Side-chain changes in a nanobody against an OB-fold protein

The target is an OB-fold domain-containing protein from Actinomycetota.

Target sequence: MWFTVEDDLTYLVGSRCADCGAYFFPPVAGGCRNPRCDGQDLQETRLSRRGTVWSYTNACYPPPAPFVAAEPYVPVTLAAVALAEEGLVVLGQVKDLTVDDLEVGMELELTSGPLADGPLVWMWGAAS

Starting nanobody, numbered sequentially rather than by an antibody scheme: EVQLVESGGGLVQAGGSLRLSCVASGITIKNINLAWYRQPPGNERDWVATIIGSITSYADSVKGRFTVSRDNAKNTLYLQMNSLEPEDTATYYCWDFNHYIWGQGTLVTVSS

Structure prediction before any mutation:
């Protein structure tokens, strides 16, 4: 729904207004959210795969529902990542890196993987 | 009314430098996500550089030669362009991601 995997590459899927060019994530339905725009044509679009860490933290407590936490809970590292071409900041969990590995201005890249035997999820990972 | 006005364009020889300015009015740029784009003659508008907070990002074609910055006191976004090449010839636009506003553009012509 909010991401796709093609040729082993993960992409976030957002919306772009055909009239004003603004990007939105998650994808939006209906009219453009730009208050200066009357556009009704929001096109599904793939977002940049790489971005720059704007901020980061540990989620030392399980996030509230509908998040399903591991038992016992293992803290999740989160990063807010800036997508330069879209001007968006996207919050997501970080694969295989901790707060000690992260710094503001660091580049991260989208990745995905299955949760055990479950569905694919997207994450921020180390840039290759 | 909210406006972005670019200036500083002109004719420059290859290897030269220019500094573009984008002055905002009707808004304060302090916490605004801002970018420079350029449109070469007969081509589509291309992303050049973005500034979000203190984080700057650049298209590969300009990395190392161009620097985006802002002066909050002057409410102005800058693009310092060094080591200019004929391929840098374009109309340069500033873009406000938060208010969805384009400037009117400033023409840069780089001669060989």
């Amino acid at each position: 729904m909010w991401f796709t995997v093609e040729d082993d590459l993960t992409y976030l899927v957002g919306s772009r207004c055909a009239d004003c060019g603004a990007y939105f994530f998650p994808p939006v339905a209906g009219g453009c959210r730009n208050p200066r725009c009357d556009g009704q044509d929001l096109q599904e679009t793939r977002l940049s795969r790489r971005g720059t860490v704007w901020s980061y933290t540990n989620a030392c407590y399980p996030p509230p529902a509908p998040f399903v936490a591991a038992e016992p809970y293992v803290p999740v590292t989160l990063a807010a990542v800036a997508l330069a071409e879209e001007g968006l900041v996207v919050l997501g969990q970080v694969k295989d890196l901790t707060v000690d590995d992260l710094e503001v201005g660091m580049e991260l890249e989208l990745t995905s993987g299955p949760l055990a035997d479950g569905p694919l999820v997207w994450m921020w990972g180390a840039a290759s | 009314e909210v406006q972005l006005v670019e200036s500083g364009g002109g004719l420059v020889q290859a290897g030269g430098s220019l500094r573009l300015s984008c002055v905002a009015s009707g808004i304060t740029i302090k916490n605004i996500n801002l970018a420079w784009y350029r449109q070469p003659p007969g081509n589509e508008r291309d992303w050049v550089a973005t500034i979000i907070g203190s984080i700057t990002s650049y298209a590969d074609s300009v990395k190392g030669r161009f620097t985006v910055s802002r002066d909050n006191a002057k409410n102005t976004l800058y693009l310092q362009m060094n080591s200019l090449e004929p391929e840098d010839t374009a109309t340069y636009y500033c873009w406000d991601f938060n208010h969805y506003i384009w400037g009117q553009g400033t023409l840069v012509t780089v001669s060989s």

All structures and binding outcomes here are computed predictions, and none has been measured in an experiment.

What happens with the binder changes N33S and S54G? Asn33 in CDR1 hydrogen-bonds to the backbone of target Gly87, while Ser54 in CDR2 has no lasting contact. The pair is predicted to impair binding, so the starting design remains the parent. The candidate cannot be placed reliably on the target. Serine may fall short of Gly87, or glycine may loosen the loop.

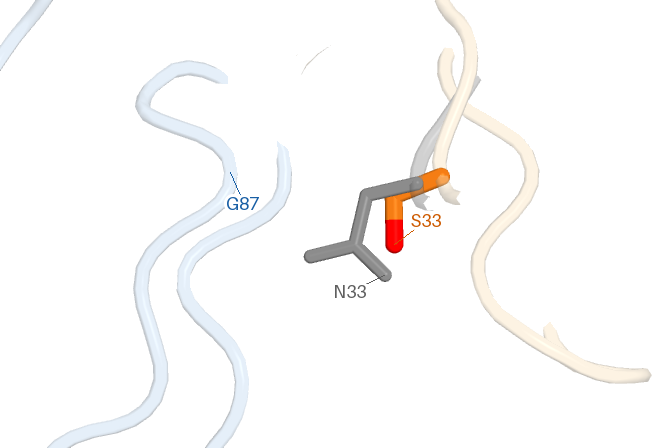
N33S near target Gly87, with the old side chain gray, the new one orange and the target blue. These views use one predicted model apiece and draw its polar contacts as dashes; the text goes by what most predictions agree on, which may be fewer bonds.

How do I55L and Y100N fare? Binder Ile55 in CDR2 rests on target Thr52 and Trp54, and Tyr100 in CDR3 covers target Ala22, Phe24, Asn34 and Pro35. Computed binding goes down sharply, and the parent stays. No dependable pose emerges, but losing a broad aromatic ring plausibly costs more than exchanging two similar aliphatic side chains.

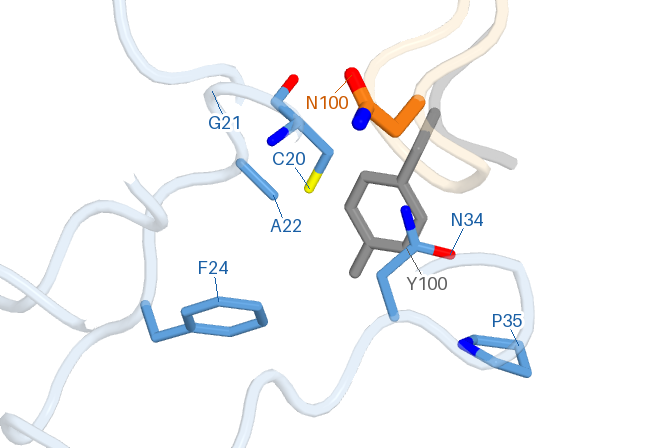
Y100N laid onto the parent's pose, near target Ala22, Phe24, Asn34 and Pro35.

What about T50S with I101A? Binder Thr50 in CDR2 touches target Ala84 and hydrogen-bonds to its backbone, while Ile101 in CDR3 leans on target Arg36. This candidate comes out ahead in the prediction and becomes the parent. Ser50 keeps both interactions, and Ala101 only grazes Arg36. Binder Ile52 gains contact with Ala84, while Asn33 loses its bond to target Gly87. Serine may let CDR2 settle closer while still supplying a hydroxyl, though neither change is tested alone.

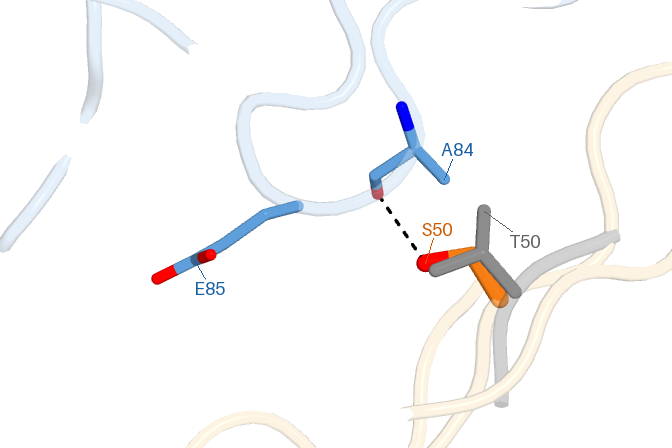
T50S beside target Ala84 and Glu85.

What follows from F97S and A101Q? In the binder's CDR3, Phe97 lies against the target loop of Glu85, Glu86 and Gly87, and Ala101 scarcely reaches target Arg36. The candidate is expected to be a much weaker binder and is dropped. Its placement is uncertain, but serine probably cannot replace the surface that the ring lays over this loop.

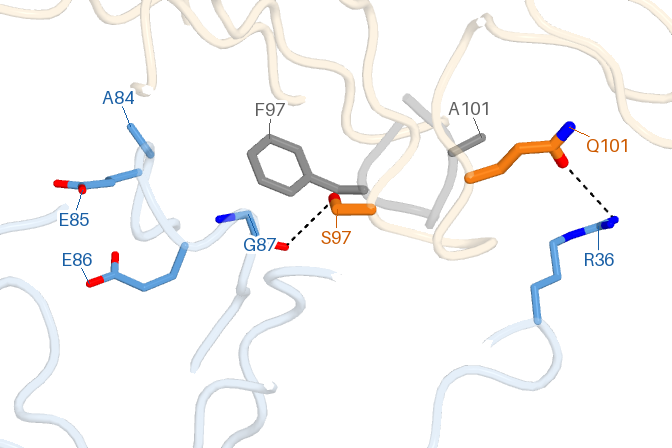
F97S and A101Q with target Arg36 and the loop from Ala84 to Gly87.

How does I55L do when paired with S57N? Binder Ile55 sits on target Thr52 and Trp54, and nearby Ser57 just brushes target Thr52 and Ala84. The pair is predicted to improve binding, and both changes enter the parent. Leu55 keeps the same strand partners, while the longer Asn57 settles against Ala84, a possible source of the gain. Since leucine is acceptable here, Y100N looks the likelier cause of the earlier loss.

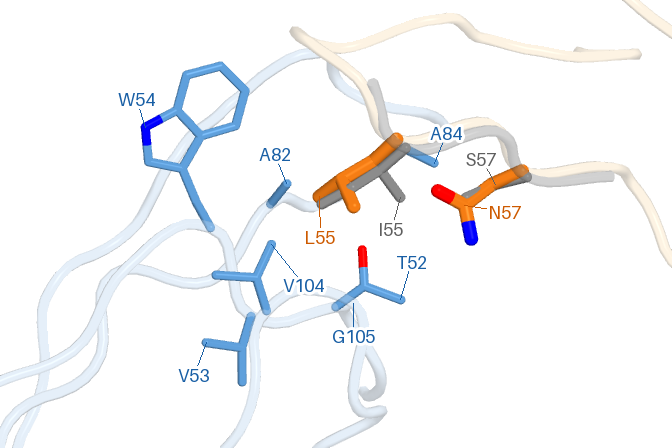
I55L and S57N near target Thr52, Trp54 and Ala84.

What do I52P and F97W do? Binder Ile52 in CDR2 contacts target Ala82, Ala84 and Gly87, and Phe97 meets target Glu86 and Gly87. The candidate falls far behind in the prediction and is set aside. With no trustworthy pose, the reasons are guesses: proline may distort CDR2, and tryptophan may be too bulky to lie against the target loop.

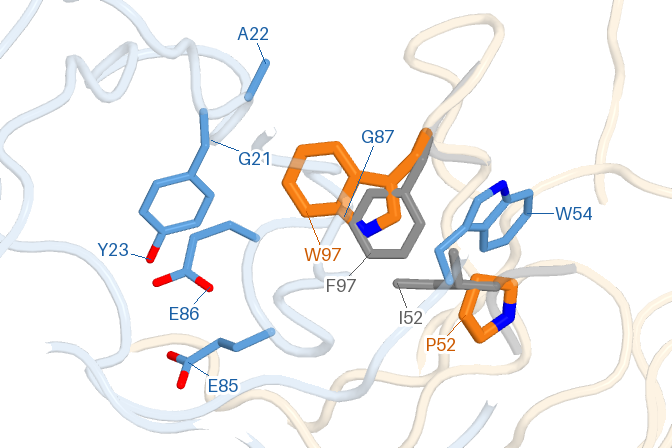
I52P and F97W laid onto the parent's pose, near target Trp54, Glu86 and Gly87.

What if the changes are S50H and F97P? Binder Ser50 touches target Ala84 and bonds to its backbone, while Phe97 rests on target Glu86 and Gly87. Together they are computed to be highly unfavorable, and the parent stands. The nanobody adopts a different pose: His50 touches target Pro119 and Leu120 and bonds to the Leu120 backbone, and Pro97 touches target Met1. These contacts probably reflect the loss of the original fit.

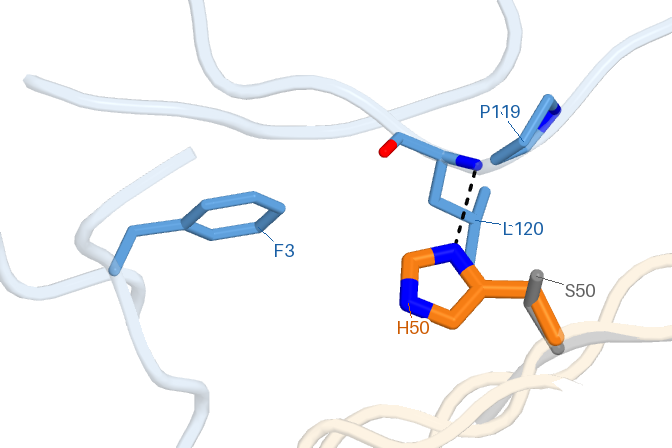
S50H near target Phe3, Pro119 and Leu120, with the parent laid onto the candidate's pose.

Where do N57I and F97Y lead? Binder Asn57 touches target Ala84, and Phe97 lies on target Glu86 and Gly87. Computed binding goes down, so neither is kept. Yet Ile57 adds target Thr52, and Tyr97 adds contact with Glu85 and hydrogen bonds to the Ala84 and Glu85 backbone. The contacts do not explain the loss, although burying a hydroxyl can cost more than its bonds return.

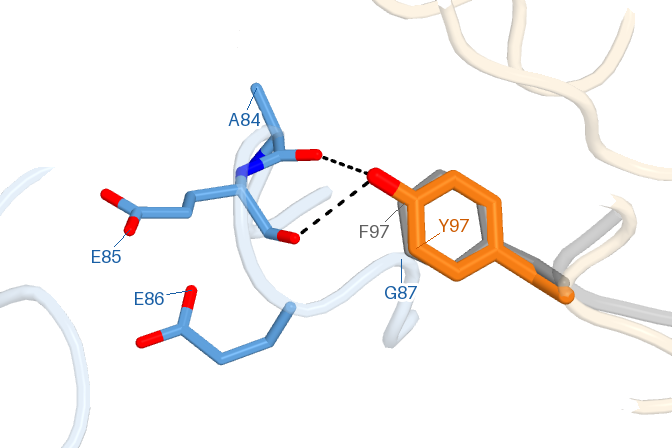
F97Y beside the target loop from Ala84 to Gly87.

How does the parent respond to L55F and Y100H? Binder Leu55 rests on target Thr52 and Trp54. Tyr100 covers target Ala22, Phe24, Asn34 and Pro35, and its backbone bonds to Asn34. The pair is predicted to impair binding greatly and is discarded. Phe55 trades Trp54 for target Val104 and Gly105, His100 retains only the Asn34 interactions, and binder Ile52 loses target Gly87. The smaller, more polar histidine seems a poor cover for a largely nonpolar patch, though either change could be responsible.

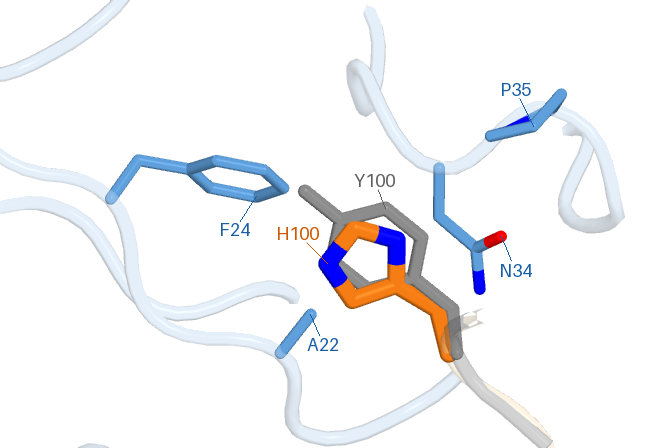
Y100H with target Ala22, Phe24, Asn34 and Pro35.

And L55F with Y100I? Again binder Leu55 starts on target Thr52 and Trp54, and Tyr100 on the patch around target Phe24. This candidate is also expected to be a far weaker binder, leaving the parent in place. Phe55 shifts as before, Ile100 keeps only the interactions with target Asn34, and binder Ile52 again leaves Gly87. Hydrophobicity alone seems insufficient to span the patch, but the shared L55F could account for both losses.

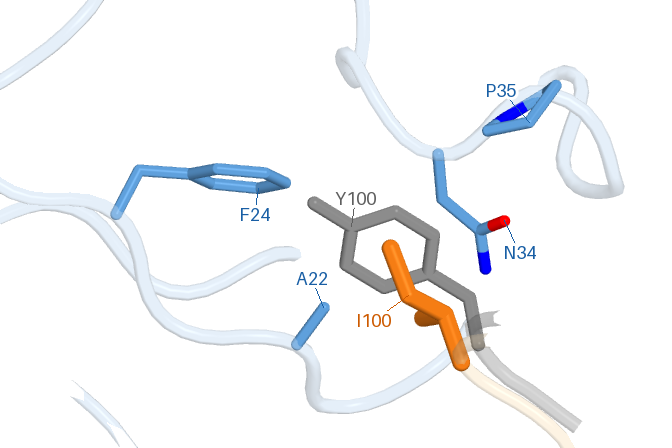
Y100I with target Ala22, Phe24, Asn34 and Pro35.

What comes of H99N and A101Y? In the binder's CDR3, His99 skims target Asn34 and Arg36, and Ala101 has no persistent partner. Computed binding goes up, making this the new parent. The backbone of Asn99 hydrogen-bonds to Arg36, and Tyr101 lies against the same residue. Aromatic rings suit arginine's flat, positively charged end, which may contribute, but the two effects cannot be separated.

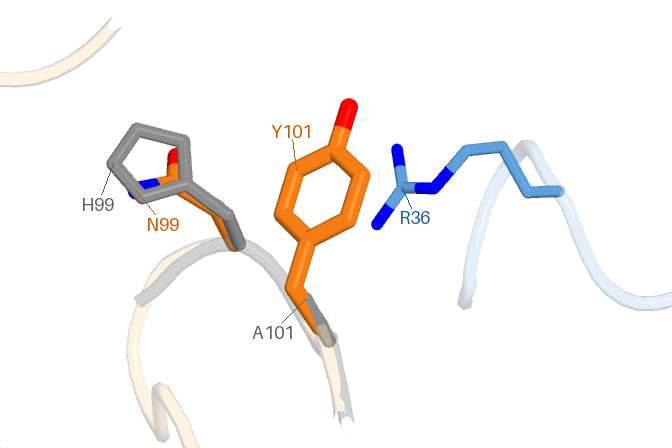
H99N and A101Y around target Arg36.

What is the effect of W95R and Y100W? Binder Trp95 touches target Ala22, while Tyr100 covers its usual patch and now bonds through its backbone to target Arg36. Predicted binding is about level, and the parent is retained. Arg95 makes only glancing contact with target Cys20, Gly21 and Ala22. Trp100 lacks the backbone bond but still covers target Ala22, Phe24, Asn34 and Pro35, suggesting that a large aromatic ring is what matters there.

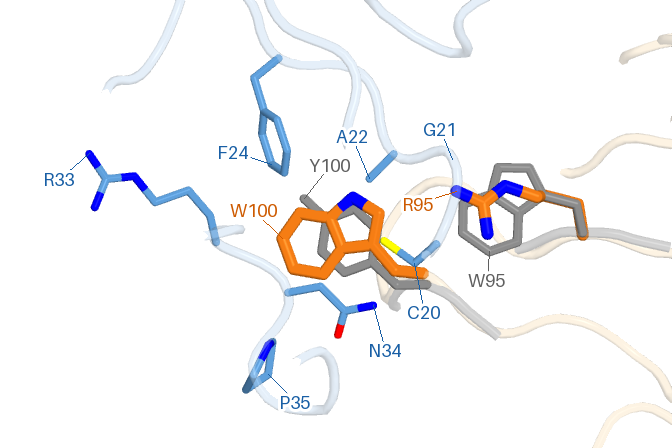
W95R and Y100W near target Cys20, Ala22, Phe24, Asn34 and Pro35.

How do S50T and Y101L compare with the parent? Binder Ser50 touches and hydrogen-bonds to target Ala84, and Tyr101 lies on target Arg36. The candidate comes out far behind in the prediction and is not kept. Leu101 still meets Arg36, and Thr50 touches Ala84 without the bond. Binder Ile52 loses Ala84, Leu55 loses target Thr52, and Tyr100 loses its bond to Arg36. Threonine made its hydrogen bond in the starting design, so the disturbance probably depends on the surrounding residues.

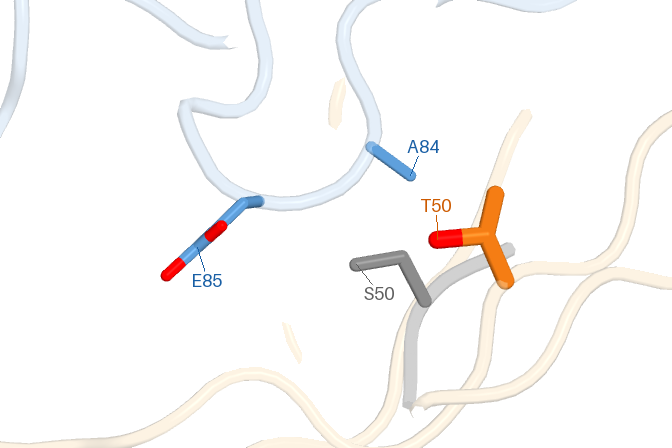
S50T beside target Ala84 and Glu85.

What happens with F97H and N99H? Binder Phe97 spans target Glu85, Glu86 and Gly87, and the backbone of Asn99 bonds to target Arg36. The pair is computed to be strongly unfavorable, so the parent stays. His99 keeps that bond, while His97 bonds to the Glu86 backbone but leaves Glu85. Binder Asn33 regains its bond to Gly87, and Ile52 loses target Ala84. As with tyrosine, a polar group at position 97 seems to suit the loop less than a plain ring.

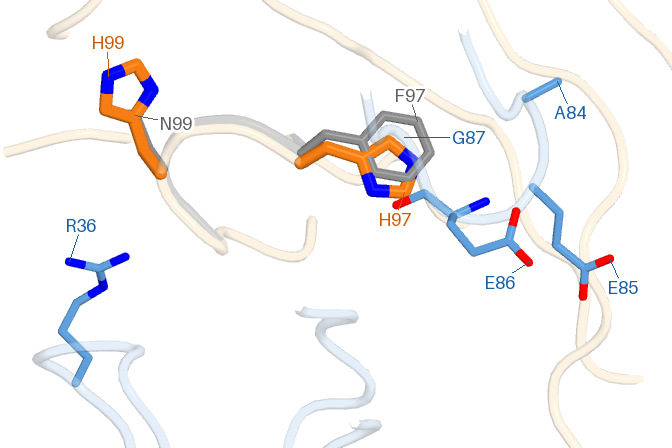
F97H and N99H with target Arg36 and the loop from Ala84 to Gly87.

What about S50N and Y101W? Binder Ser50 holds the backbone of target Ala84, and Tyr101 rests against target Arg36. Computed binding drops steeply, and both changes are dropped. There is no reliable pose to explain why, though both side chains grow and either might crowd its site.

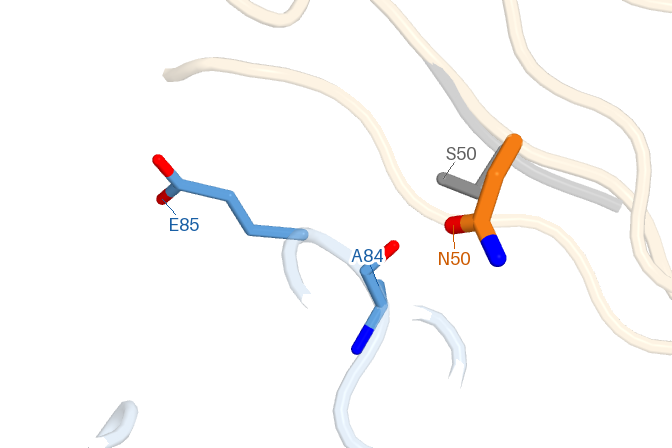
S50N laid onto the parent's pose, near target Ala84 and Glu85.

How do L55V and Y101T fare? Binder Leu55 touches target Thr52 and Trp54, and Tyr101 lies along target Arg36. They are predicted to impair binding severely, and the parent is unchanged. Val55 reaches only Thr52, while Thr101 offers Arg36 a hydrogen bond in place of the ring's contact. Both shorter side chains probably bury less of the target.

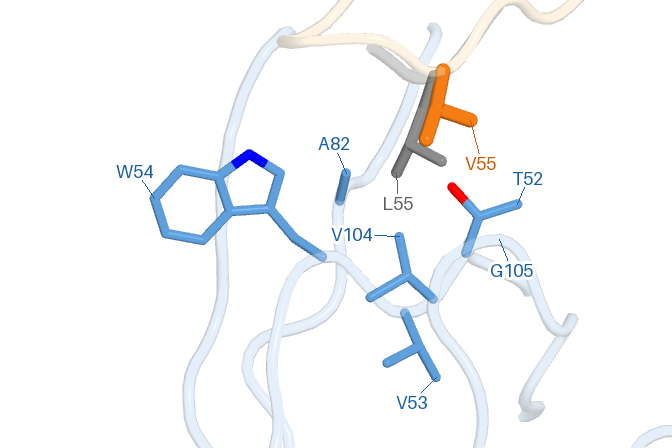
L55V near target Thr52, Val53 and Trp54.

The best design overall carries T50S, I55L, S57N, H99N and I101Y, the last by way of alanine. It is expected to be a far stronger binder than the starting nanobody, and its interface is modelled with moderate confidence.

Its sequence is: EVQLVESGGGLVQAGGSLRLSCVASGITIKNINLAWYRQPPGNERDWVASIIGSLTNYADSVKGRFTVSRDNAKNTLYLQMNSLEPEDTATYYCWDFNNYYWGQGTLVTVSS

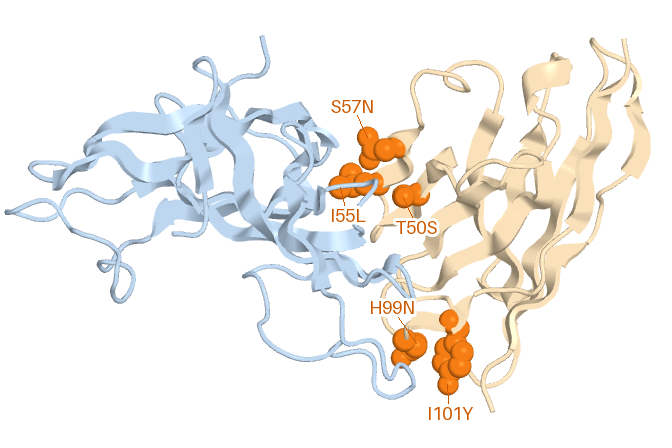
The final complex, with the target pale blue, the binder pale orange and the side chains changed from the start as orange spheres.

The predictions favor a binder that fits closely around the target loop from Ala84 to Gly87. That means a small hydroxyl side chain at binder position 50, isoleucine at 52, asparagine at 57 and phenylalanine at 97, supported by framework Tyr37 and Trp47. On the target strand bearing Thr52 and Trp54, they favor an aliphatic side chain at binder position 55 that reaches both, as leucine does.

In CDR3, they favor a large aromatic residue at 100 over target Ala22, Phe24, Asn34 and Pro35, with Asn99 and Tyr101 together at target Arg36. Nearby, binder Trp95 touches target Ala22, and Trp102 bonds to the backbone of target Cys20. Because every change comes paired, the cautions are inferences: avoid replacing Phe97, enlarging position 50, shrinking position 100, losing contact with target Trp54 or putting proline at contact positions. Extra hydrogen bonds alone are no sign of stronger predicted binding.